# Side-chain substitutions in a minibinder against HxsD

The target was the His-Xaa-Ser system protein HxsD from Enterobacterales, possibly a single domain of it.

Target sequence: MAMCERMFKKDVYSEWVIRNSLYWMTSLTQWKLCEDISSWTISFENDSPECLYEFERLLNDYTLREKLQHKTGALRDSIVHKVLRSVDERLS

Starting 67-residue minibinder: SKEELRARVAREAERAADKGNEKFMQALDEGKSEEEAEEVYEEAVKEYFKEVPDEEAREAYEKYLKN

Here is the predicted structure of the unmutated complex.
Amino acid sequence: MAMCERMFKKDVYSEWVIRNSLYWMTSLTQWKLCEDISSWTISFENDSPECLYEFERLLNDYTLREKLQHKTGALRDSIVHKVLRSVDERLS
Amino acid sequence: SKEELRARVAREAERAADKGNEKFMQALDEGKSEEEAEEVYEEAVKEYFKEVPDEEAREAYEKYLKN
Repeated sequence: MAMCERMFKKDVYSEWVIRNSLYWMTSLTQWKLCEDISSWTISFENDSPECLYEFERLLNDYTLREKLQHKTGALRDSIVHKVLRSVDERLS
Repeated sequence: SKEELRARVAREAERAADKGNEKFMQALDEGKSEEEAEEVYEEAVKEYFKEVPDEEAREAYEKYLKN
């Protein structure tokens, strides 16, 4: 087994972030993903600095996207709530 | 019934929000700022409600905008 395994905590990186980031790594290197109770363990066949840099970039990008998806959830809730309030006020 | 009207309007509001979310994420992919993406989101929701066939959903949204 390669000694270039990297471990990522599940409470920091969700499955969504990990898998979306790994999707793009397929064109650069073969990889393996192992899951245990608290962490993701990832190994890359190509562990060059360029490859690891790209994975870190993707992790940061998808973490930001996930954070902003929480913002769109807030926008959704606001619209749904206020439109339903409008209906309720008309019916009262 | 009142429950049926609320459910119907809620479905249209969620569909509008889905369209807004699609445009929001597209705007971020194009390099727009978060503030710009929020404006795109809100415009997409407005456009959805302009063309929704359900008059009650359209009126509920219009009342919301007046506030």

The site ran along the target's helical C-terminal stretch, from D61 to S92, where hydrophobic side chains lay interspersed with charged ones. The binder's helix 1 followed most of this stretch, with further contacts from helices 2 and 3. All structures were modeled, so every binding effect is a prediction rather than a measurement. Each mutant was built from, and compared with, the best design so far, called the template.

## Helix 1 near target L84, and binder Y41

The R6Y/Y64F mutant was predicted to bind less tightly than the template. Binder R6 had rested against target L84 and formed a salt bridge with D88, while binder Y64 had touched target K82. Tyrosine cannot supply arginine's charge, a possible cost, but the mutant could not be placed reliably enough to read its contacts.

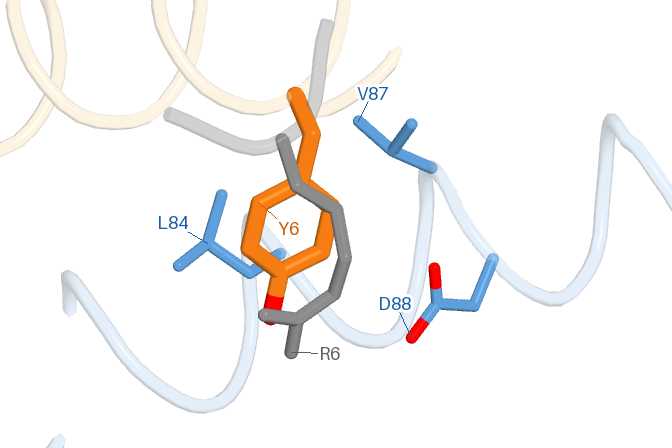
R6Y beside target L84, V87 and D88, with the old side chain gray, the new one orange and target residues blue. In every panel, a dashed line is a polar contact in that particular model; the discussion ignores those that don't recur across predictions.

Applied to the template, R6V with E56D disfavored binding in the model. Binder R6 and E56 had paired with target D88 and R90, respectively. Valine removes the first charge and aspartate shortens the reach of the second, though an uncertain pose left both explanations open.

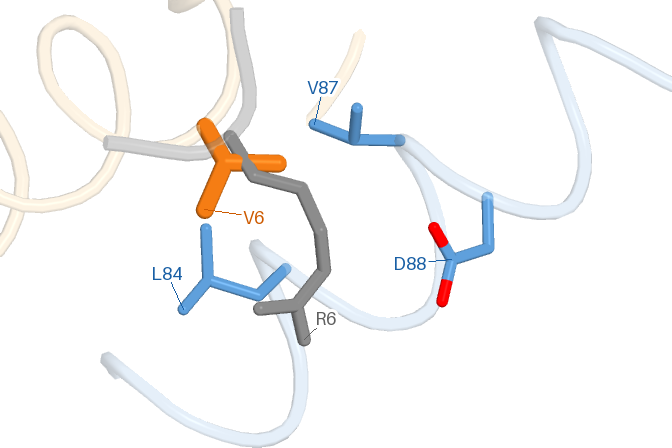
R6V beside target L84, V87 and D88.

The E14D and Y41L substitutions reduced predicted affinity. Binder E14 had only grazed the target, whereas Y41 had lain against target T72, L75 and I79 and hydrogen-bonded to the R76 backbone. That made the lost tyrosine the likelier cause, although no dependable pose emerged.

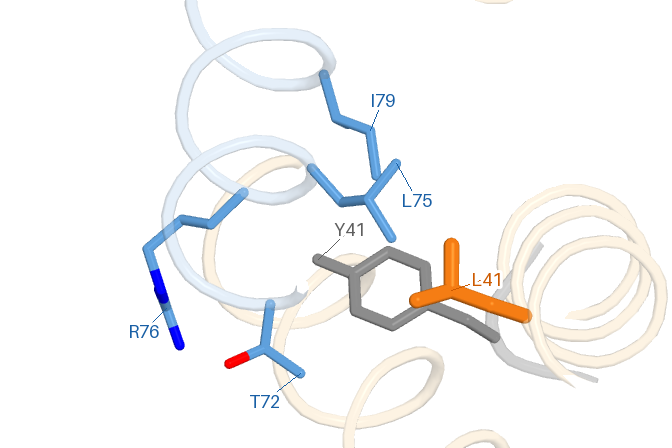
Y41L among target T72, L75, R76 and I79.

The V9F mutant was expected to bind more weakly than the template. Binder V9 had nestled against target L84 and V87. A phenyl ring may have been too bulky for that space, but its placement remained unresolved.

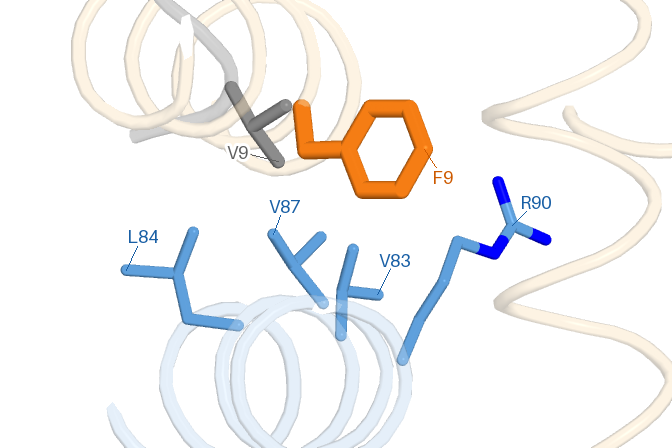
V9F near target V83, L84, V87 and R90.

Together, D18E and Y41F were computed to be binding-neutral and were not kept. Binder E18 did not maintain the aspartate's salt bridge to target R76. Binder F41 retained packing only with target L75 and lacked the hydroxyl for the backbone hydrogen bond. This tolerance suggested that the ring mattered more than its hydroxyl.

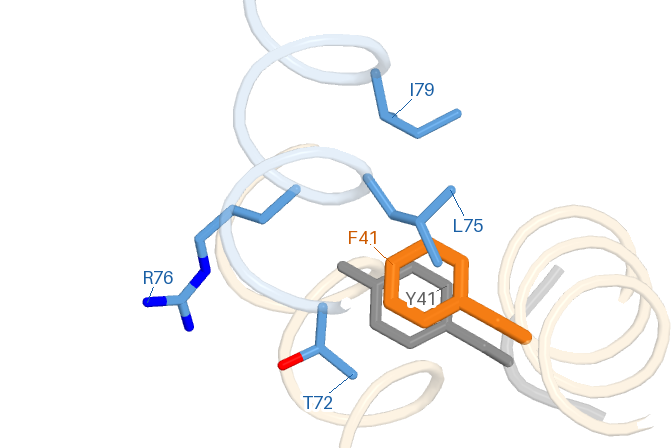
Y41F among target T72, L75, R76 and I79.

## The surface around target L68, T72 and L75

The M25Y substitution enhanced predicted affinity and entered the template. Binder M25 had touched target Q69, whereas tyrosine lay against target L68 and T72. Binder F24 also gained contact with target K71, and binder Y64 a backbone hydrogen bond to target S86. Covering a less polar patch with a broad ring apparently helped outweigh the loss of binder D29's salt bridge to target R65.

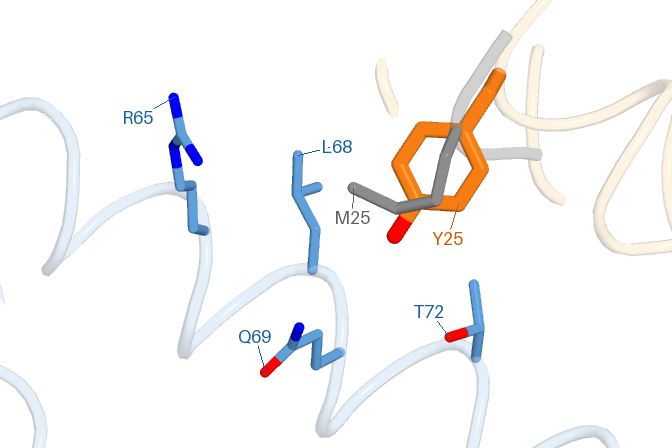
M25Y beside target R65, L68, Q69 and T72.

The R6K/F24Y mutant bound less tightly than the new template in the model. Binder K6 kept the salt bridge to target D88 but lost arginine's packing against L84. Binder Y24 held target T72 while trading L68 and K71 for L75. Either change could have been responsible, and contacts gained elsewhere did not compensate.

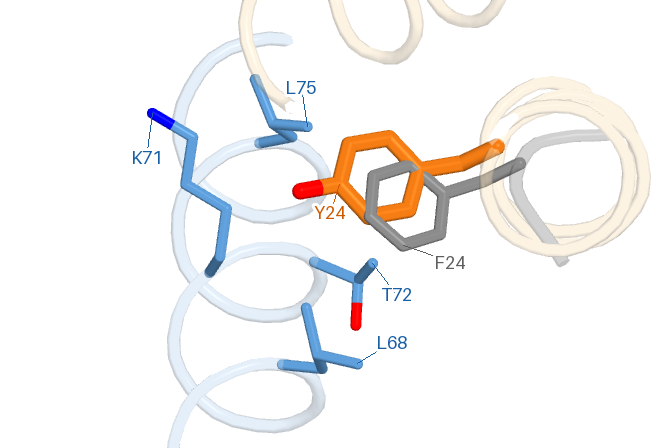
F24Y beside target L68, K71, T72 and L75.

Applied to the template, Y41V with F49M was predicted to disfavor binding strongly. Binder Y41 had covered target L75 and I79, while binder F49 had scarcely reached target V83. No reliable pose was obtained. Removing two aromatic rings from helix 2 may have disturbed the binder's own packing as well as the interface.

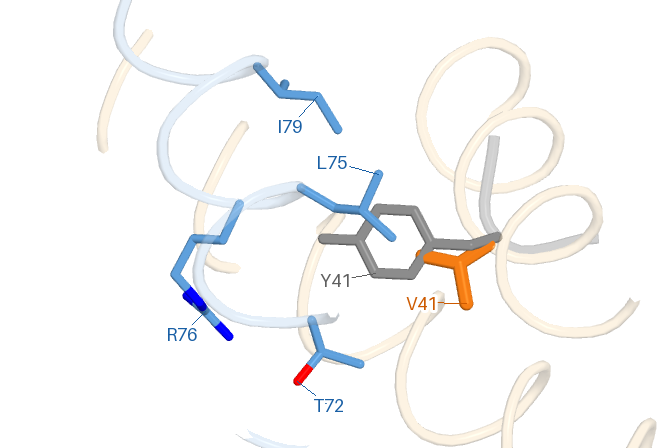
Y41V, laid onto the earlier design's pose, with target T72, L75, R76 and I79.

## Helices 2 and 3 along target I79 to R90

The E59M and K63A substitutions were neutral for predicted affinity, leaving the template unchanged. Binder M59 settled against target R90, which glutamate had hardly touched. Binder A63 lost lysine's salt bridge to target E89 and most of its contact with S86. The effects may have canceled, or both may have been small.

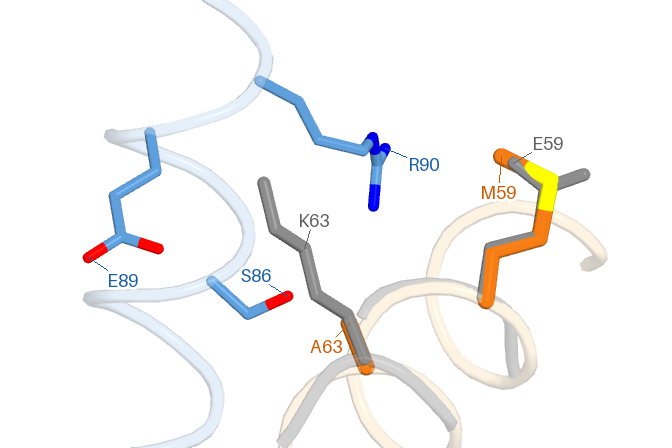
K63A and E59M near target S86, E89 and R90.

The Y41Q/F49L mutant was predicted to bind far less tightly than the template. Binder Q41 still reached target I79 but lost L75 and the hydrogen bond to R76, while binder L49 made firmer contact with target V83. New polar contacts elsewhere apparently could not make up for two missing rings.

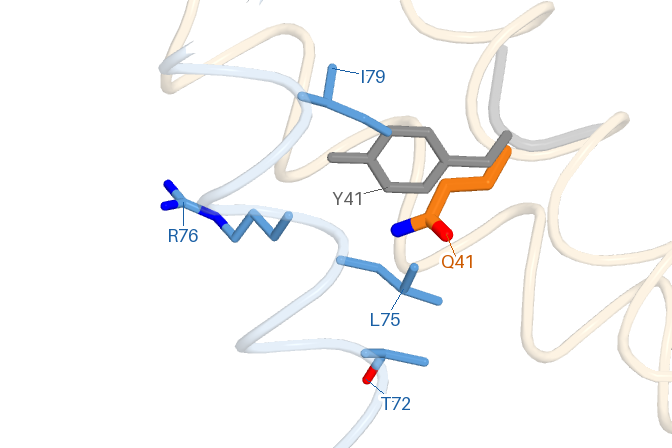
Y41Q with target T72, L75, R76 and I79, the old binder laid onto the new pose.

## Helix 1 opposite target D61 to R76

Applied to the template, N21E with D29R favored binding in the model, and both were carried forward. Binder N21 had made only glancing contact, but E21 packed against target T72 and formed a salt bridge with R76. Binder D29 had no stable partner, whereas R29 paired with target D61 despite the like charge of target R65 nearby. Better charge matching plausibly helped, though neither substitution was isolated.

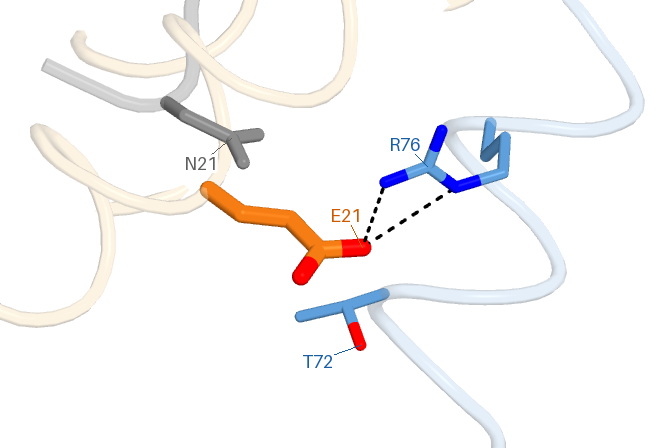
N21E beside target T72 and R76.

The E21Y and Y25H substitutions sharply reduced predicted affinity. Binder Y21 stayed against target T72 but lost the R76 salt bridge. Binder Y25 had by then spanned target L64, R65, L68 and T72, whereas the smaller histidine kept only L68. The bridge from binder R29 to target D61 also vanished, suggesting that this whole end had loosened.

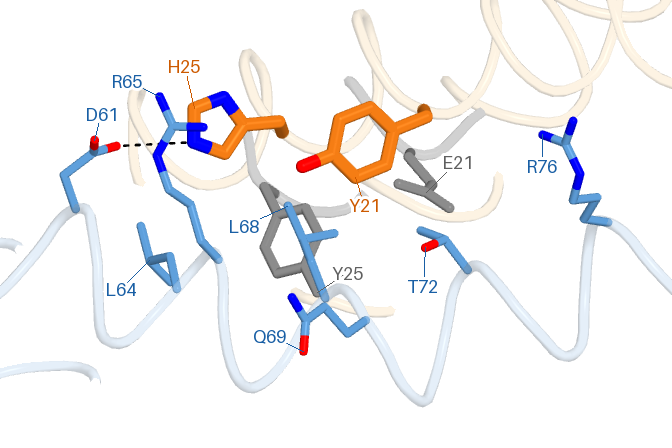
Y25H and E21Y with target D61, L64, R65, L68, T72 and R76.

## The hydrophobic stretch from target L75 to V87

The Y41I/A60L mutant was expected to bind more weakly than the template. Binder I41 only brushed target L75 and I79 and lacked the hydrogen bond to R76. Binder L60 reached target V87 and R90 in place of alanine's backbone hydrogen bond to S86, but this added packing did not rescue the pair.

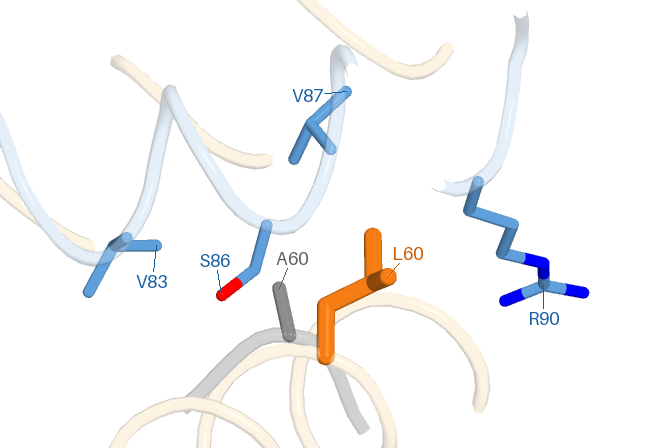
A60L near target V83, S86, V87 and R90.

Together, A10V and E34N were computed to disfavor binding. Binder V10 added target V80 to its L84 contact, but neighboring binder V9 lost its hold on L84. Binder N34 gave up glutamate's salt bridge to target K71. Crowding or the lost charge could each explain the result.

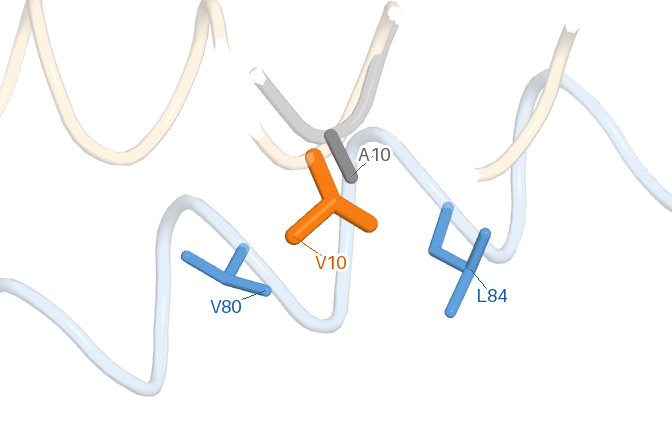
A10V beside target V80 and L84.

The Y41I substitution alone reduced predicted affinity. Isoleucine again barely reached target L75 and I79 and offered no hydrogen bond to R76. Given the earlier tolerance of phenylalanine, hydrophobicity alone seemed insufficient at binder position 41, which probably needed the reach and flat face of a ring.

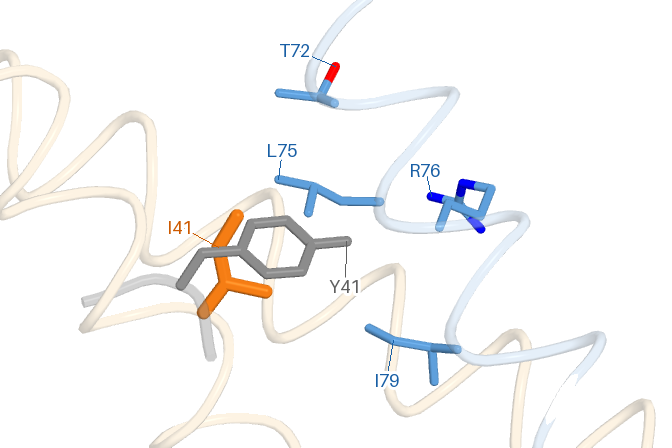
Y41I among target T72, L75, R76 and I79.

The A13L/L28K mutant was predicted to bind more tightly and became the template. Binder A13 had packed only against target V80, whereas leucine spanned V80, V83 and L84. Binder K28 kept target L64 and added L68, presumably through its aliphatic stem, and binder E22 gained a salt bridge to target R65. Filling the hydrophobic patch was a plausible cause, but the two contributions were not separated.

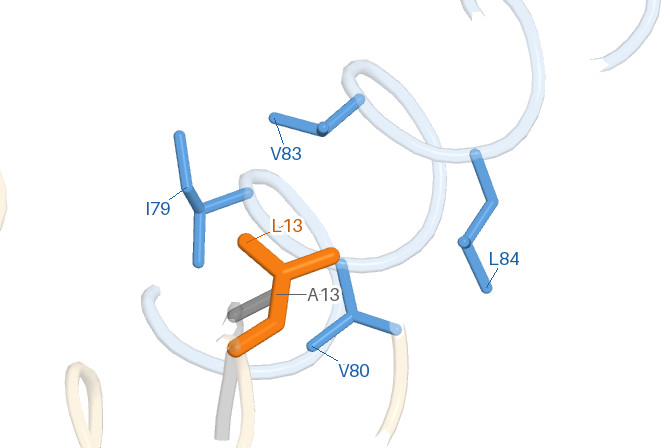
A13L among target I79, V80, V83 and L84.

## Charged flanks and the target's C-terminus

Applied to the template, E22K with E38K strongly disfavored binding in the model. The binder glutamates had paired with target R65 and K71, respectively, and both bridges were lost. Binder K22 found no steady partner, while K38 kept only its packing against target L75. Positive charges probably suited this basic surface poorly.

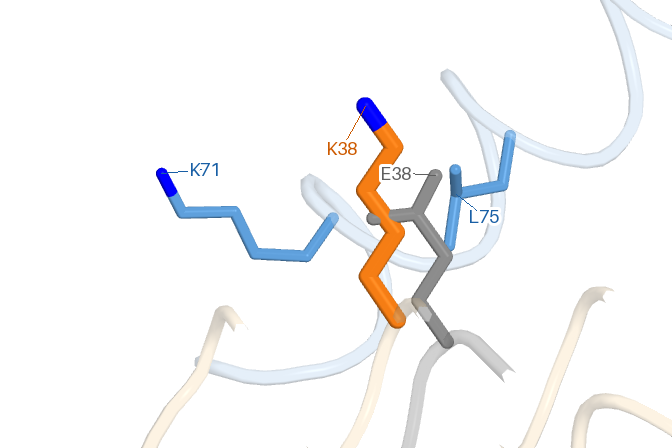
E38K beside target K71 and L75.

The K2E and D18L substitutions lowered predicted affinity. Binder E2 still touched target L91 but lost the hydrogen bond to its backbone. Target R76 lost its salt bridges with binder D18 and E14, along with hydrogen bonds to binder E14 and Y41. Since losing the D18 bridge had been tolerated earlier, this wider disruption or the reversed charge at position 2 seemed a likelier cause.

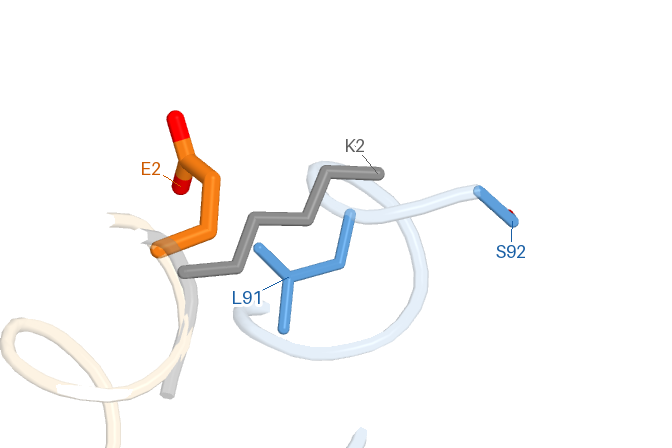
K2E near target L91 and S92.

The K2S mutant was predicted to bind about as tightly as the template and was not kept. Serine preserved contact with target L91 without lysine's hydrogen bond, suggesting that this bond contributed little.

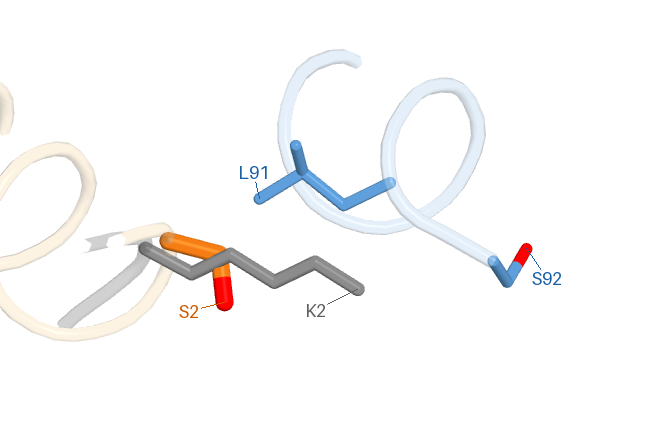
K2S near target L91 and S92.

## The whole interface

The best design carried A13L, N21E, M25Y, L28K and D29R. It was predicted to bind far better than the starting design, with a confidently modeled interface.

Final sequence: SKEELRARVARELERAADKGEEKFYQAKREGKSEEEAEEVYEEAVKEYFKEVPDEEAREAYEKYLKN

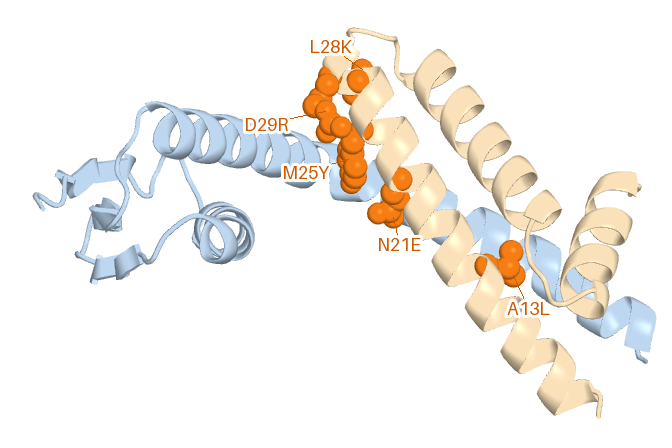
The final complex, with the target pale blue, the binder pale orange and side chains that differ from the start as orange spheres.

The predictions favored a binder that covered the target's hydrophobic stripe with well-sized side chains: an aromatic ring at position 41 against target L75, F24 and Y25 around target L68 and T72, and compact V9 against target L84 and V87. Binder L13, introduced together with K28, suited the patch at target V80, V83 and L84.

Along the flanks they favored complementary charges: acidic binder residues at 14, 18 and 21 around target R76, at 22 opposite target R65 and at 38 opposite target K71, with binder arginines at 6 and 29 facing target D88 and D61. This evidence came from paired substitutions, so individual contributions remained uncertain. Binder positions 2, 59 and 63 tolerated some change.

The predictions disfavored nonaromatic residues at binder position 41 and phenylalanine at 9, as well as the pairs that replaced R6, replaced E21 and Y25 together, or set lysines opposite target R65 and K71.